# Reading mutations in a minibinder against Cytochrome C

Target, Cytochrome C: MVKFTNVLLSAYVAFGCFAPPLLADATMGADIFKKEMRTVCGFSGNVMAKKHTQNEWQHFYEAGTLKAEMLLLCPDAKPLTDASLKHLYDFLYHFASDSGNTALCY

Starting binder: SREAERAAARVVELIEREEDPGLKLIARLQKRVSARKIGGRIYIQIELREAISERDGERAERALARLLKKEMPEAKKVAVVASGKNVAIVLQ

Folding the sequences together gives this model.
């Protein structure tokens, strides 16, 4: 007599926002991008961050060309304040193309 | 890069020729110009001797963007930001 167990073990795969916690330095920039830029740009902050390496993002910030680069990538963006820019830089740097990090939820 | 330096020299020359008060201000305050090509884009930074007001920055941004679109049609995209002691230009 073959014992047949009809218990379906559903492998619940919740691939949601289980991405690693953002570093404190990057959290505010991620939130600013999501709230103020994501819709008007038509892409996520992760997409923008992957446009450049960490060294390139750092160069733009230090050379004072970061606002202009972000405006080139997203022409419909509202003017960025210097305070927002610092936070956005921290986010873009942390999730840059060569960082090994991905901002799945942003 | 020599291309970025030539572009920066052209931009400064155009600014200096213009009668627009916003561009005249930038020409008068110009302290240092640098340029670099990264990823097919040219990035130009003009450092100013002193900070400009928000109103003067907005005026310079509009005037410079219009000027560069007219005089440098080879650039498909132009972005200009002018605030504080900085004028940043990106050409694609």
């Amino acid at each position: 007599m073959v014992k047949f167990t009809n218990v379906l073990l559903s492998a619940y795969v919740a691939f949601g926002c289980f991405a690693p916690p953002l570093l404190a330095d990057a959290t505010m920039g991620a939130d600013i991008f999501k709230k103020e830029m994501r819709t008007v740009c038509g892409f996520s902050g992760n997409v923008m961050a992957k446009k450049h390496t960490q060294n390139e993002w750092q160069h733009f910030y230090e050379a004072g060309t970061l606002k202009a680069e972000m405006l080139l990538l997203c022409p419909d963006a509202k003017p960025l304040t210097d305070a927002s820019l610092k936070h956005l830089y921290d986010f873009l740097y942390h999730f840059a193309s060569d960082s090994g990090n991905t901002a799945l939820c942003y | 890069s020599r291309e970025a330096e030539r572009a920066a020299a052209r931009v400064v020359e155009l600014i200096e020729r213009e009668e627009d008060p916003g561009l005249k201000l930038i020409a008068r305050l110009q302290k240092r110009v640098s340029a670099r090509k990264i990823g097919g884009r040219i990035y130009i930074q003009i450092e100013l001797r002193e900070a400009i007001s928000e109103r003067d920055g907005e005026r310079a941004e509009r005037a410079l963007a219009r000027l560069l679109k007219k005089e440098m049609p080879e650039a498909k995209k132009v972005a200009v930001v002018a605030s504080g002691k900085n004028v940043a230009i990106v050409l694609q």

All structures and binding effects described here are computed rather than measured.

## Isoleucine in place of Arg41, histidine in place of Ala88

The binder's Arg41 forms a salt bridge with target Glu69 and touches target Leu72, while its Ala88 rests on target Thr65. What happens when both change?

Result: The variant ranks far lower than the start, which remains the working design. No reliable binding arrangement is predicted. Lost charge pairing or added bulk could be responsible.

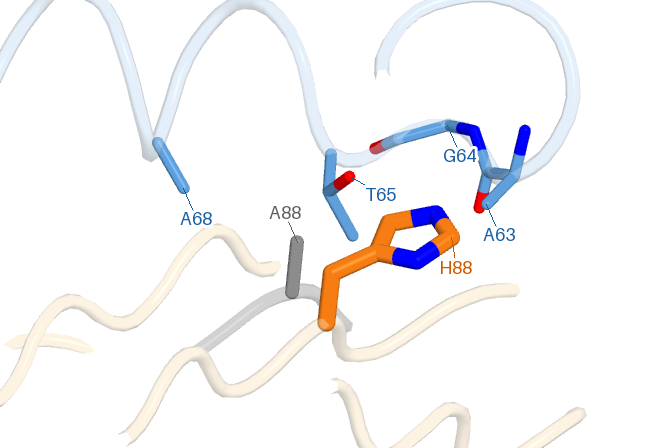
Histidine in place of Ala88 near target Ala63, Gly64, Thr65 and Ala68, with the old side chain gray, the new orange and the target blue. Only one of the repeated predictions is pictured each time, with dashes for its possible hydrogen bonds; the text counts only contacts that most of the models share.

## Alanine in place of Ile38, leucine in place of Ala79

Binder Ile38 lies against target Glu56, His59 and Phe60, and binder Ala79 against target Leu71 and Leu72. Can one shrink while the other grows?

Result: The pair underperforms badly in silico, leaving the binder's placement uncertain. Alanine may leave a gap, or leucine may crowd its neighbors.

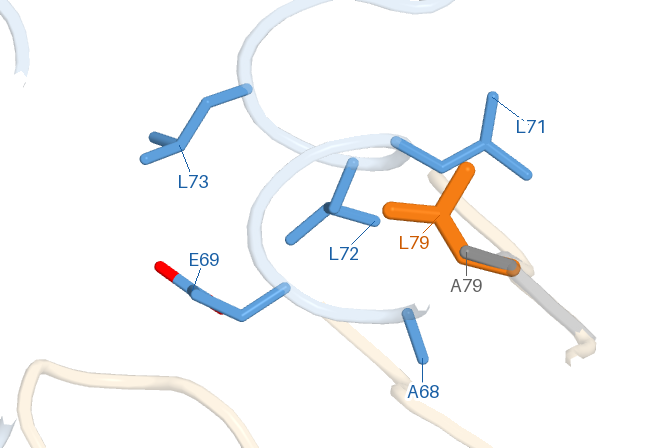
Leucine in place of Ala79, overlaid on the earlier pose near target Leu71 and Leu72.

## Asparagine in place of Arg41, arginine in place of Tyr43

Both original residues engage target Glu69, and the tyrosine also contacts target Phe60 and Thr65. Can the positive charge move along the strand?

Result: This variant falls far behind in the prediction, with no dependable complex. The new arginine apparently cannot replace the original pair.

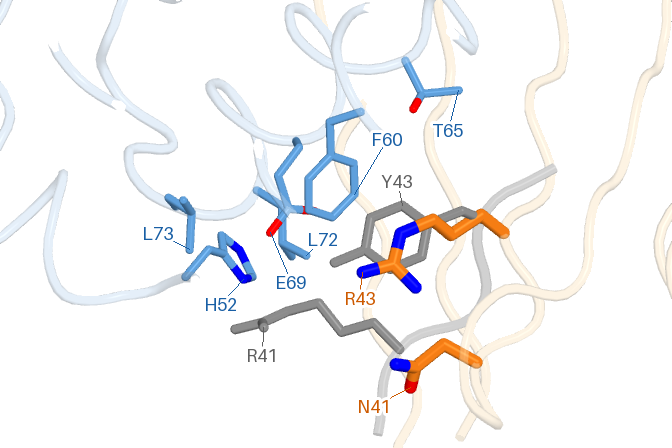
Arginine in place of Tyr43 and asparagine in place of Arg41, near target Phe60, Glu69 and Leu72.

## Asparagine in place of Gln45

Binder Gln45 only grazes target Ala63 and Thr65. Does a shorter amide matter?

Result: The ranking hardly moves, and the mutation is not kept. Asparagine also brushes target Gly64. Binder Ser83 gains a hydrogen bond to target Lys67 while binder Asn86 loses one to the Gly64 backbone, perhaps an even trade.

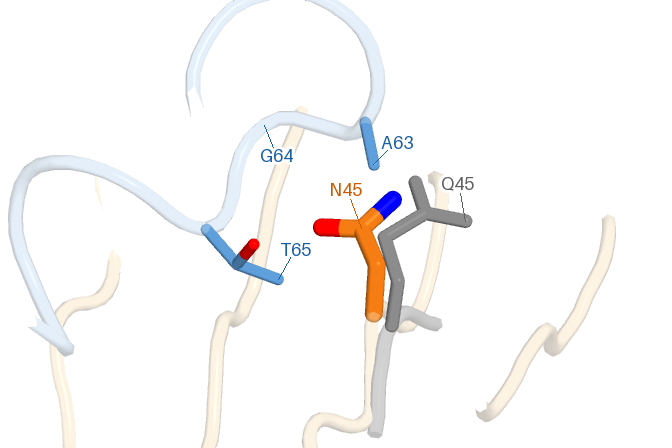
Asparagine in place of Gln45, beside target Ala63, Gly64 and Thr65.

## Histidine in place of Tyr43, alanine in place of Val81

Binder Tyr43 touches target Phe60, Thr65 and Glu69, and binder Val81 meets target Lys67 and Ala68. How do smaller side chains fare?

Result: The pair is computed to be about neutral and is set aside. Both positions retain their partners, which may explain the tolerance. Histidine preserves the hydrogen bond to Glu69 and adds one to Thr65.

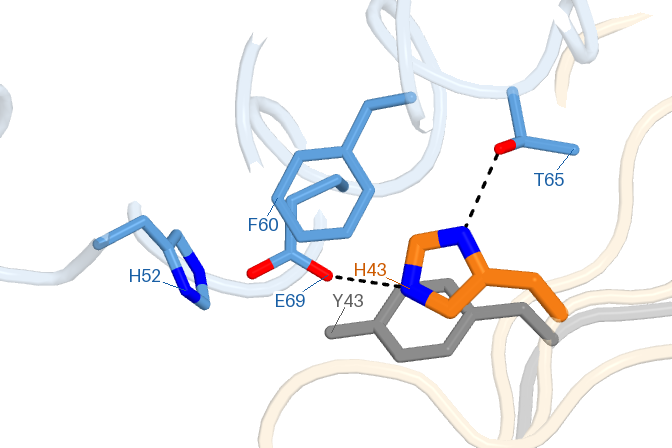
Histidine in place of Tyr43, among target His52, Phe60, Thr65 and Glu69.

## Asparagine in place of Arg41, phenylalanine in place of Ala88

What if a neutral amide replaces the arginine paired with target Glu69, and a large ring replaces the methyl group on target Thr65?

Result: The combination is computed to be strongly unfavorable, and no clear docking emerges. Charge loss and crowding are again plausible but inseparable.

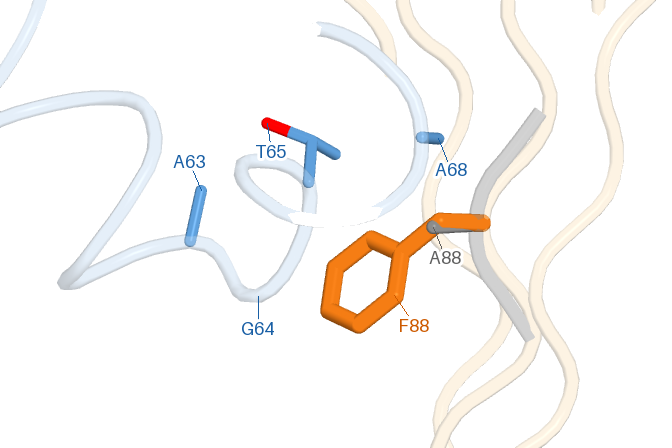
Phenylalanine in place of Ala88, overlaid on the earlier pose near target Thr65 and Ala68.

## Leucine in place of Lys77

Lys77, in a binder loop, leans on target Leu72. How does a purely hydrophobic partner compare?

Result: It ranks far lower, with no trustworthy placement. Lysine's reach or charge may matter, though its packing contact alone does not explain the drop.

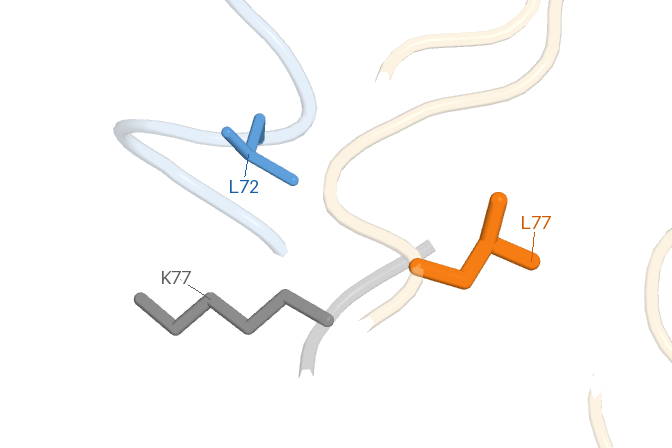
Leucine in place of Lys77, overlaid on the earlier pose beside target Leu72.

## Leucine in place of Arg36

Arg36, on the binder's first strand, lies against target His59. What follows from removing its charge while keeping considerable bulk?

Result: The prediction is essentially level, so the start is still the working design. Leucine also contacts His59, suggesting that the charge is dispensable.

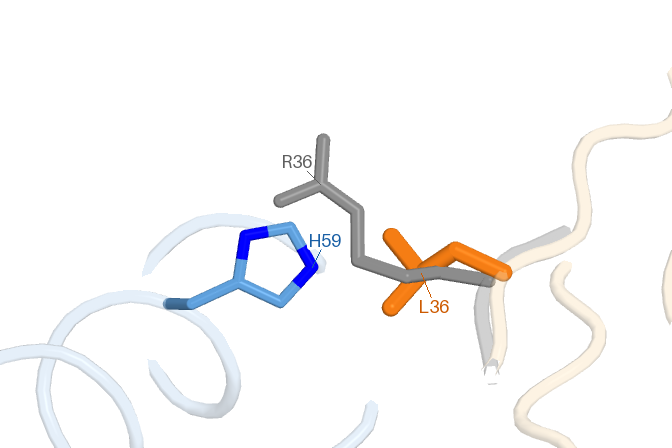
Leucine in place of Arg36, beside target His59.

## Alanine in place of Arg36

And if that same arginine against target His59 is cut back to a methyl group?

Result: The variant comes out far ahead in the prediction and becomes the working design. Alanine scarcely reaches His59. Since leucine made little difference, relief from bulk is the likelier reason.

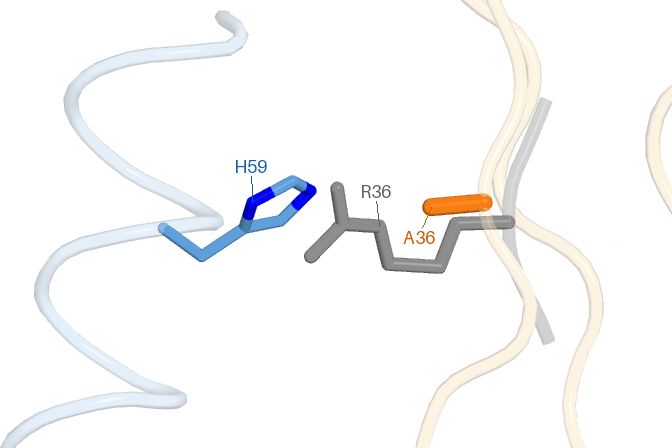
Alanine in place of Arg36, beside target His59.

## Glycine in place of Ala88

Ala88, on the binder's fourth strand, sits on target Thr65. What is its methyl group worth?

Result: Glycine ranks about the same and is not adopted. It only skims target Gly64, Thr65 and Ala68. New hydrogen bonds from binder Gln45 and Ser83 to target Ala63 and Lys67, respectively, may compensate.

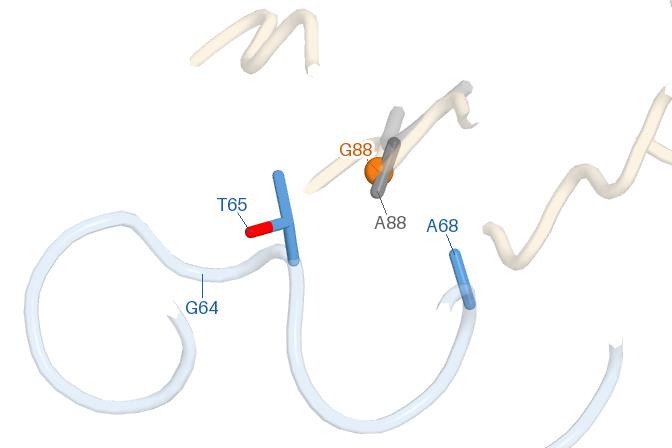
Glycine in place of Ala88, near target Gly64, Thr65 and Ala68.

## Phenylalanine in place of Tyr43, aspartate in place of Lys77

Binder Tyr43 hydrogen-bonds to target Glu69, and binder Lys77 touches target Leu72. What comes of removing the hydroxyl and reversing the charge?

Result: The variant underperforms heavily in silico and cannot be placed reliably. Either mutation could contribute, although losing Lys77 alone was already costly.

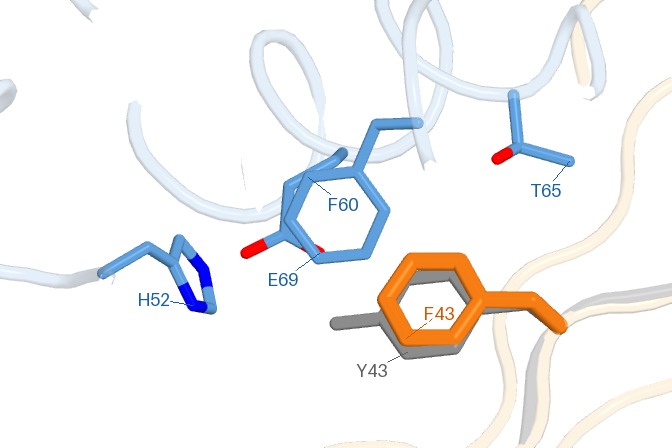
Phenylalanine in place of Tyr43, overlaid on the earlier pose near target Phe60, Thr65 and Glu69.

## Tyrosine in place of Ile38, tryptophan in place of Val90

Binder Ile38 covers target Glu56, His59 and Phe60, and binder Val90 meets target Ala68 and Leu72. How do large aromatics fare here?

Result: They rank far lower, without a credible complex. One or both rings may overfill spaces suited to compact, branched side chains.

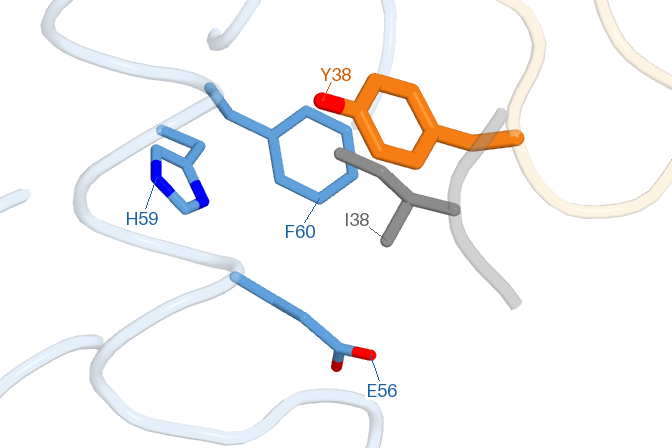
Tyrosine in place of Ile38, near target Glu56, His59 and Phe60.

## Valine in place of Gln45, glutamate in place of Lys77

The glutamine lightly touches target Ala63 and Thr65, and the lysine rests on target Leu72. What do a branched hydrocarbon and an acid do instead?

Result: The prediction puts them far behind and leaves the docking unresolved. This fits a preference for Lys77, though valine's share is unknown.

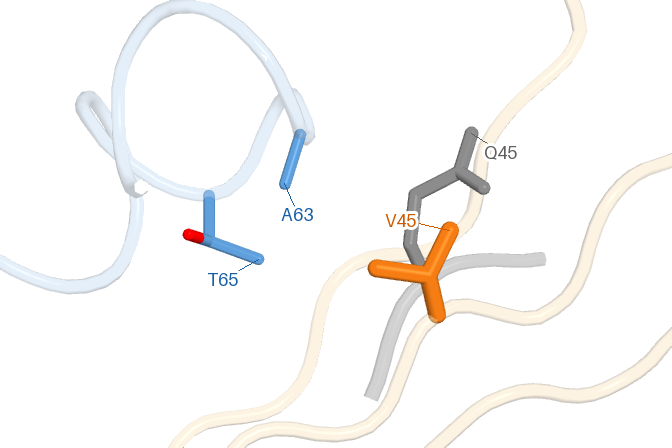
Valine in place of Gln45, near target Ala63 and Thr65.

## Alanine in place of Gln30

Gln30 sits in a binder loop with no lasting target contact. Does trimming it register?

Result: The mutation is computed to be unfavorable and is dropped. Alanine makes no consistent contact either, so the interface offers no explanation.

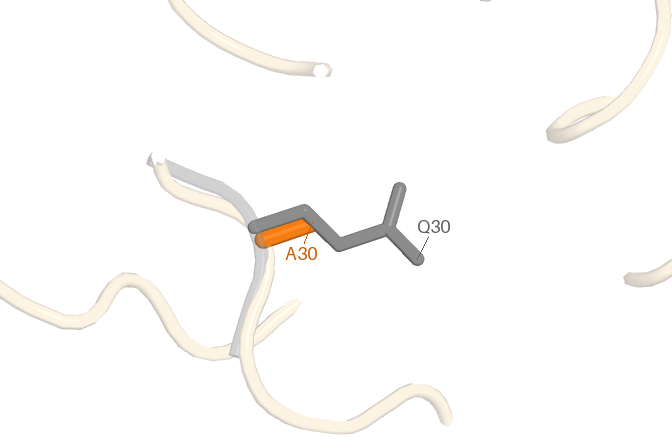
Alanine in place of Gln30, with no target residue close enough to draw.

## Lysine in place of Arg41, asparagine in place of Gln45

Binder Arg41 engages target Glu69 and Leu72, while binder Gln45 grazes target Ala63 and Thr65. What if both shorten, staying positive and polar respectively?

Result: The pair outperforms the working design in silico, and both mutations are carried forward. Lysine keeps the salt bridge and the Leu72 contact, and binder Val81 now reaches target Leu71. Binder Ser83 again gains its hydrogen bond as Asn86 loses its own. Asparagine alone was neutral in the starting design, hinting that lysine or the combination matters.

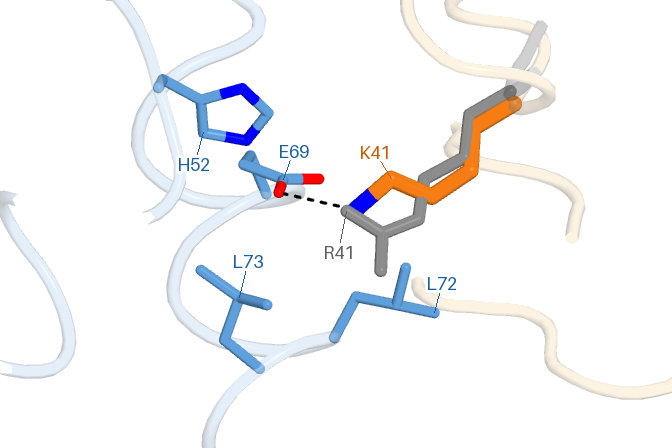
Lysine in place of Arg41, near target His52, Glu69, Leu72 and Leu73.

## Arginine in place of Lys70

Lys70, on the binder's third helix, has no regular partner on the target. Does another positive side chain change anything?

Result: The ranking holds roughly steady, and lysine stays. Arginine finds no partner either, which probably explains the tie.

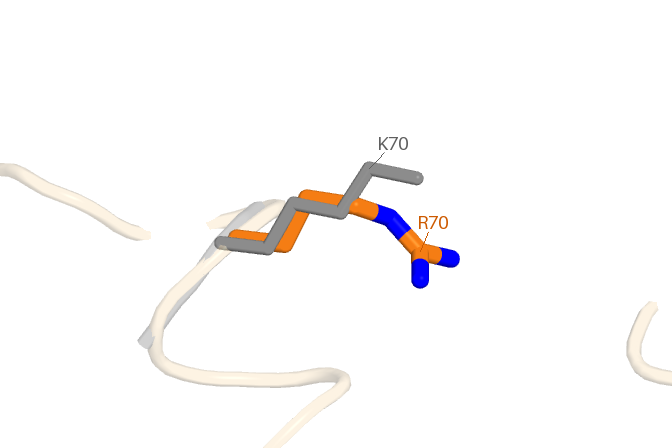
Arginine in place of Lys70, with no target residue close enough to draw.

## Glutamate in place of Val81

Binder Val81 now touches target Lys67, Ala68 and Leu71. How does an acid fare beside that lysine?

Result: It comes out far behind in the prediction. Glutamate still meets Lys67 and Ala68 but forms no salt bridge, and both it and binder Ala79 lose Leu71. Since alanine was tolerated here in an earlier pair, a longer, charged side chain probably disrupts this largely nonpolar patch.

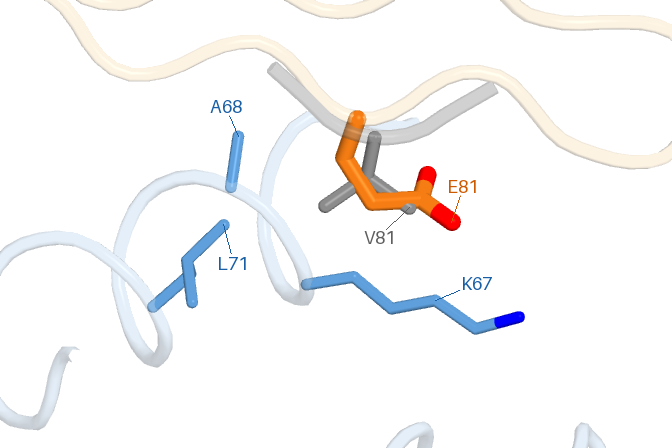
Glutamate in place of Val81, near target Lys67, Ala68 and Leu71.

## What this target wants from a binder

The best design ranks far higher than the start in the prediction. It carries alanine in place of Arg36, lysine in place of Arg41 and asparagine in place of Gln45.

Final binder: SREAERAAARVVELIEREEDPGLKLIARLQKRVSAAKIGGKIYINIELREAISERDGERAERALARLLKKEMPEAKKVAVVASGKNVAIVLQ

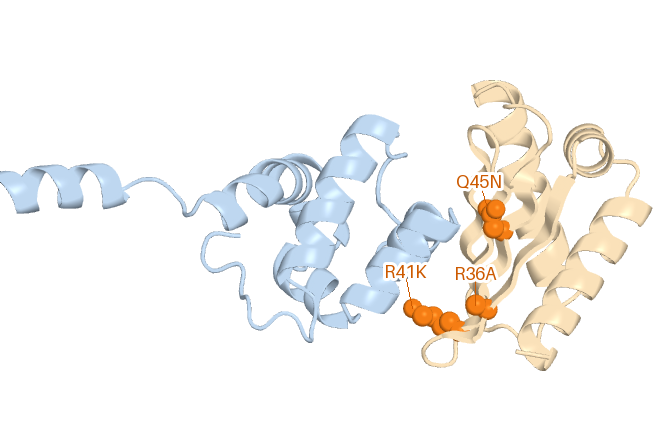
The final complex, with the target pale blue, the binder pale orange and side chains that differ from the start as orange spheres.

The predictions favor a binder sheet that lays compact hydrophobic side chains against the target's helices. Binder Ile38 covers target His59 and Phe60, while binder Ala79, Val81 and Val90 share the patch around target Ala68, Leu71 and Leu72.

Facing target Glu69, they favor a positive residue at binder position 41 and a hydrogen-bonding ring, tyrosine or histidine, at 43. They also favor small residues at 36 and 88, and retaining Lys77, which in the final model hydrogen-bonds to the backbone of target Leu72.

The clearest things to avoid are bulk at binder position 36, leucine at 77 and glutamate at 81. Neutralizing 41, resizing 38 and enlarging 79, 88 or 90 also look unfavorable, though that evidence comes only from paired mutations.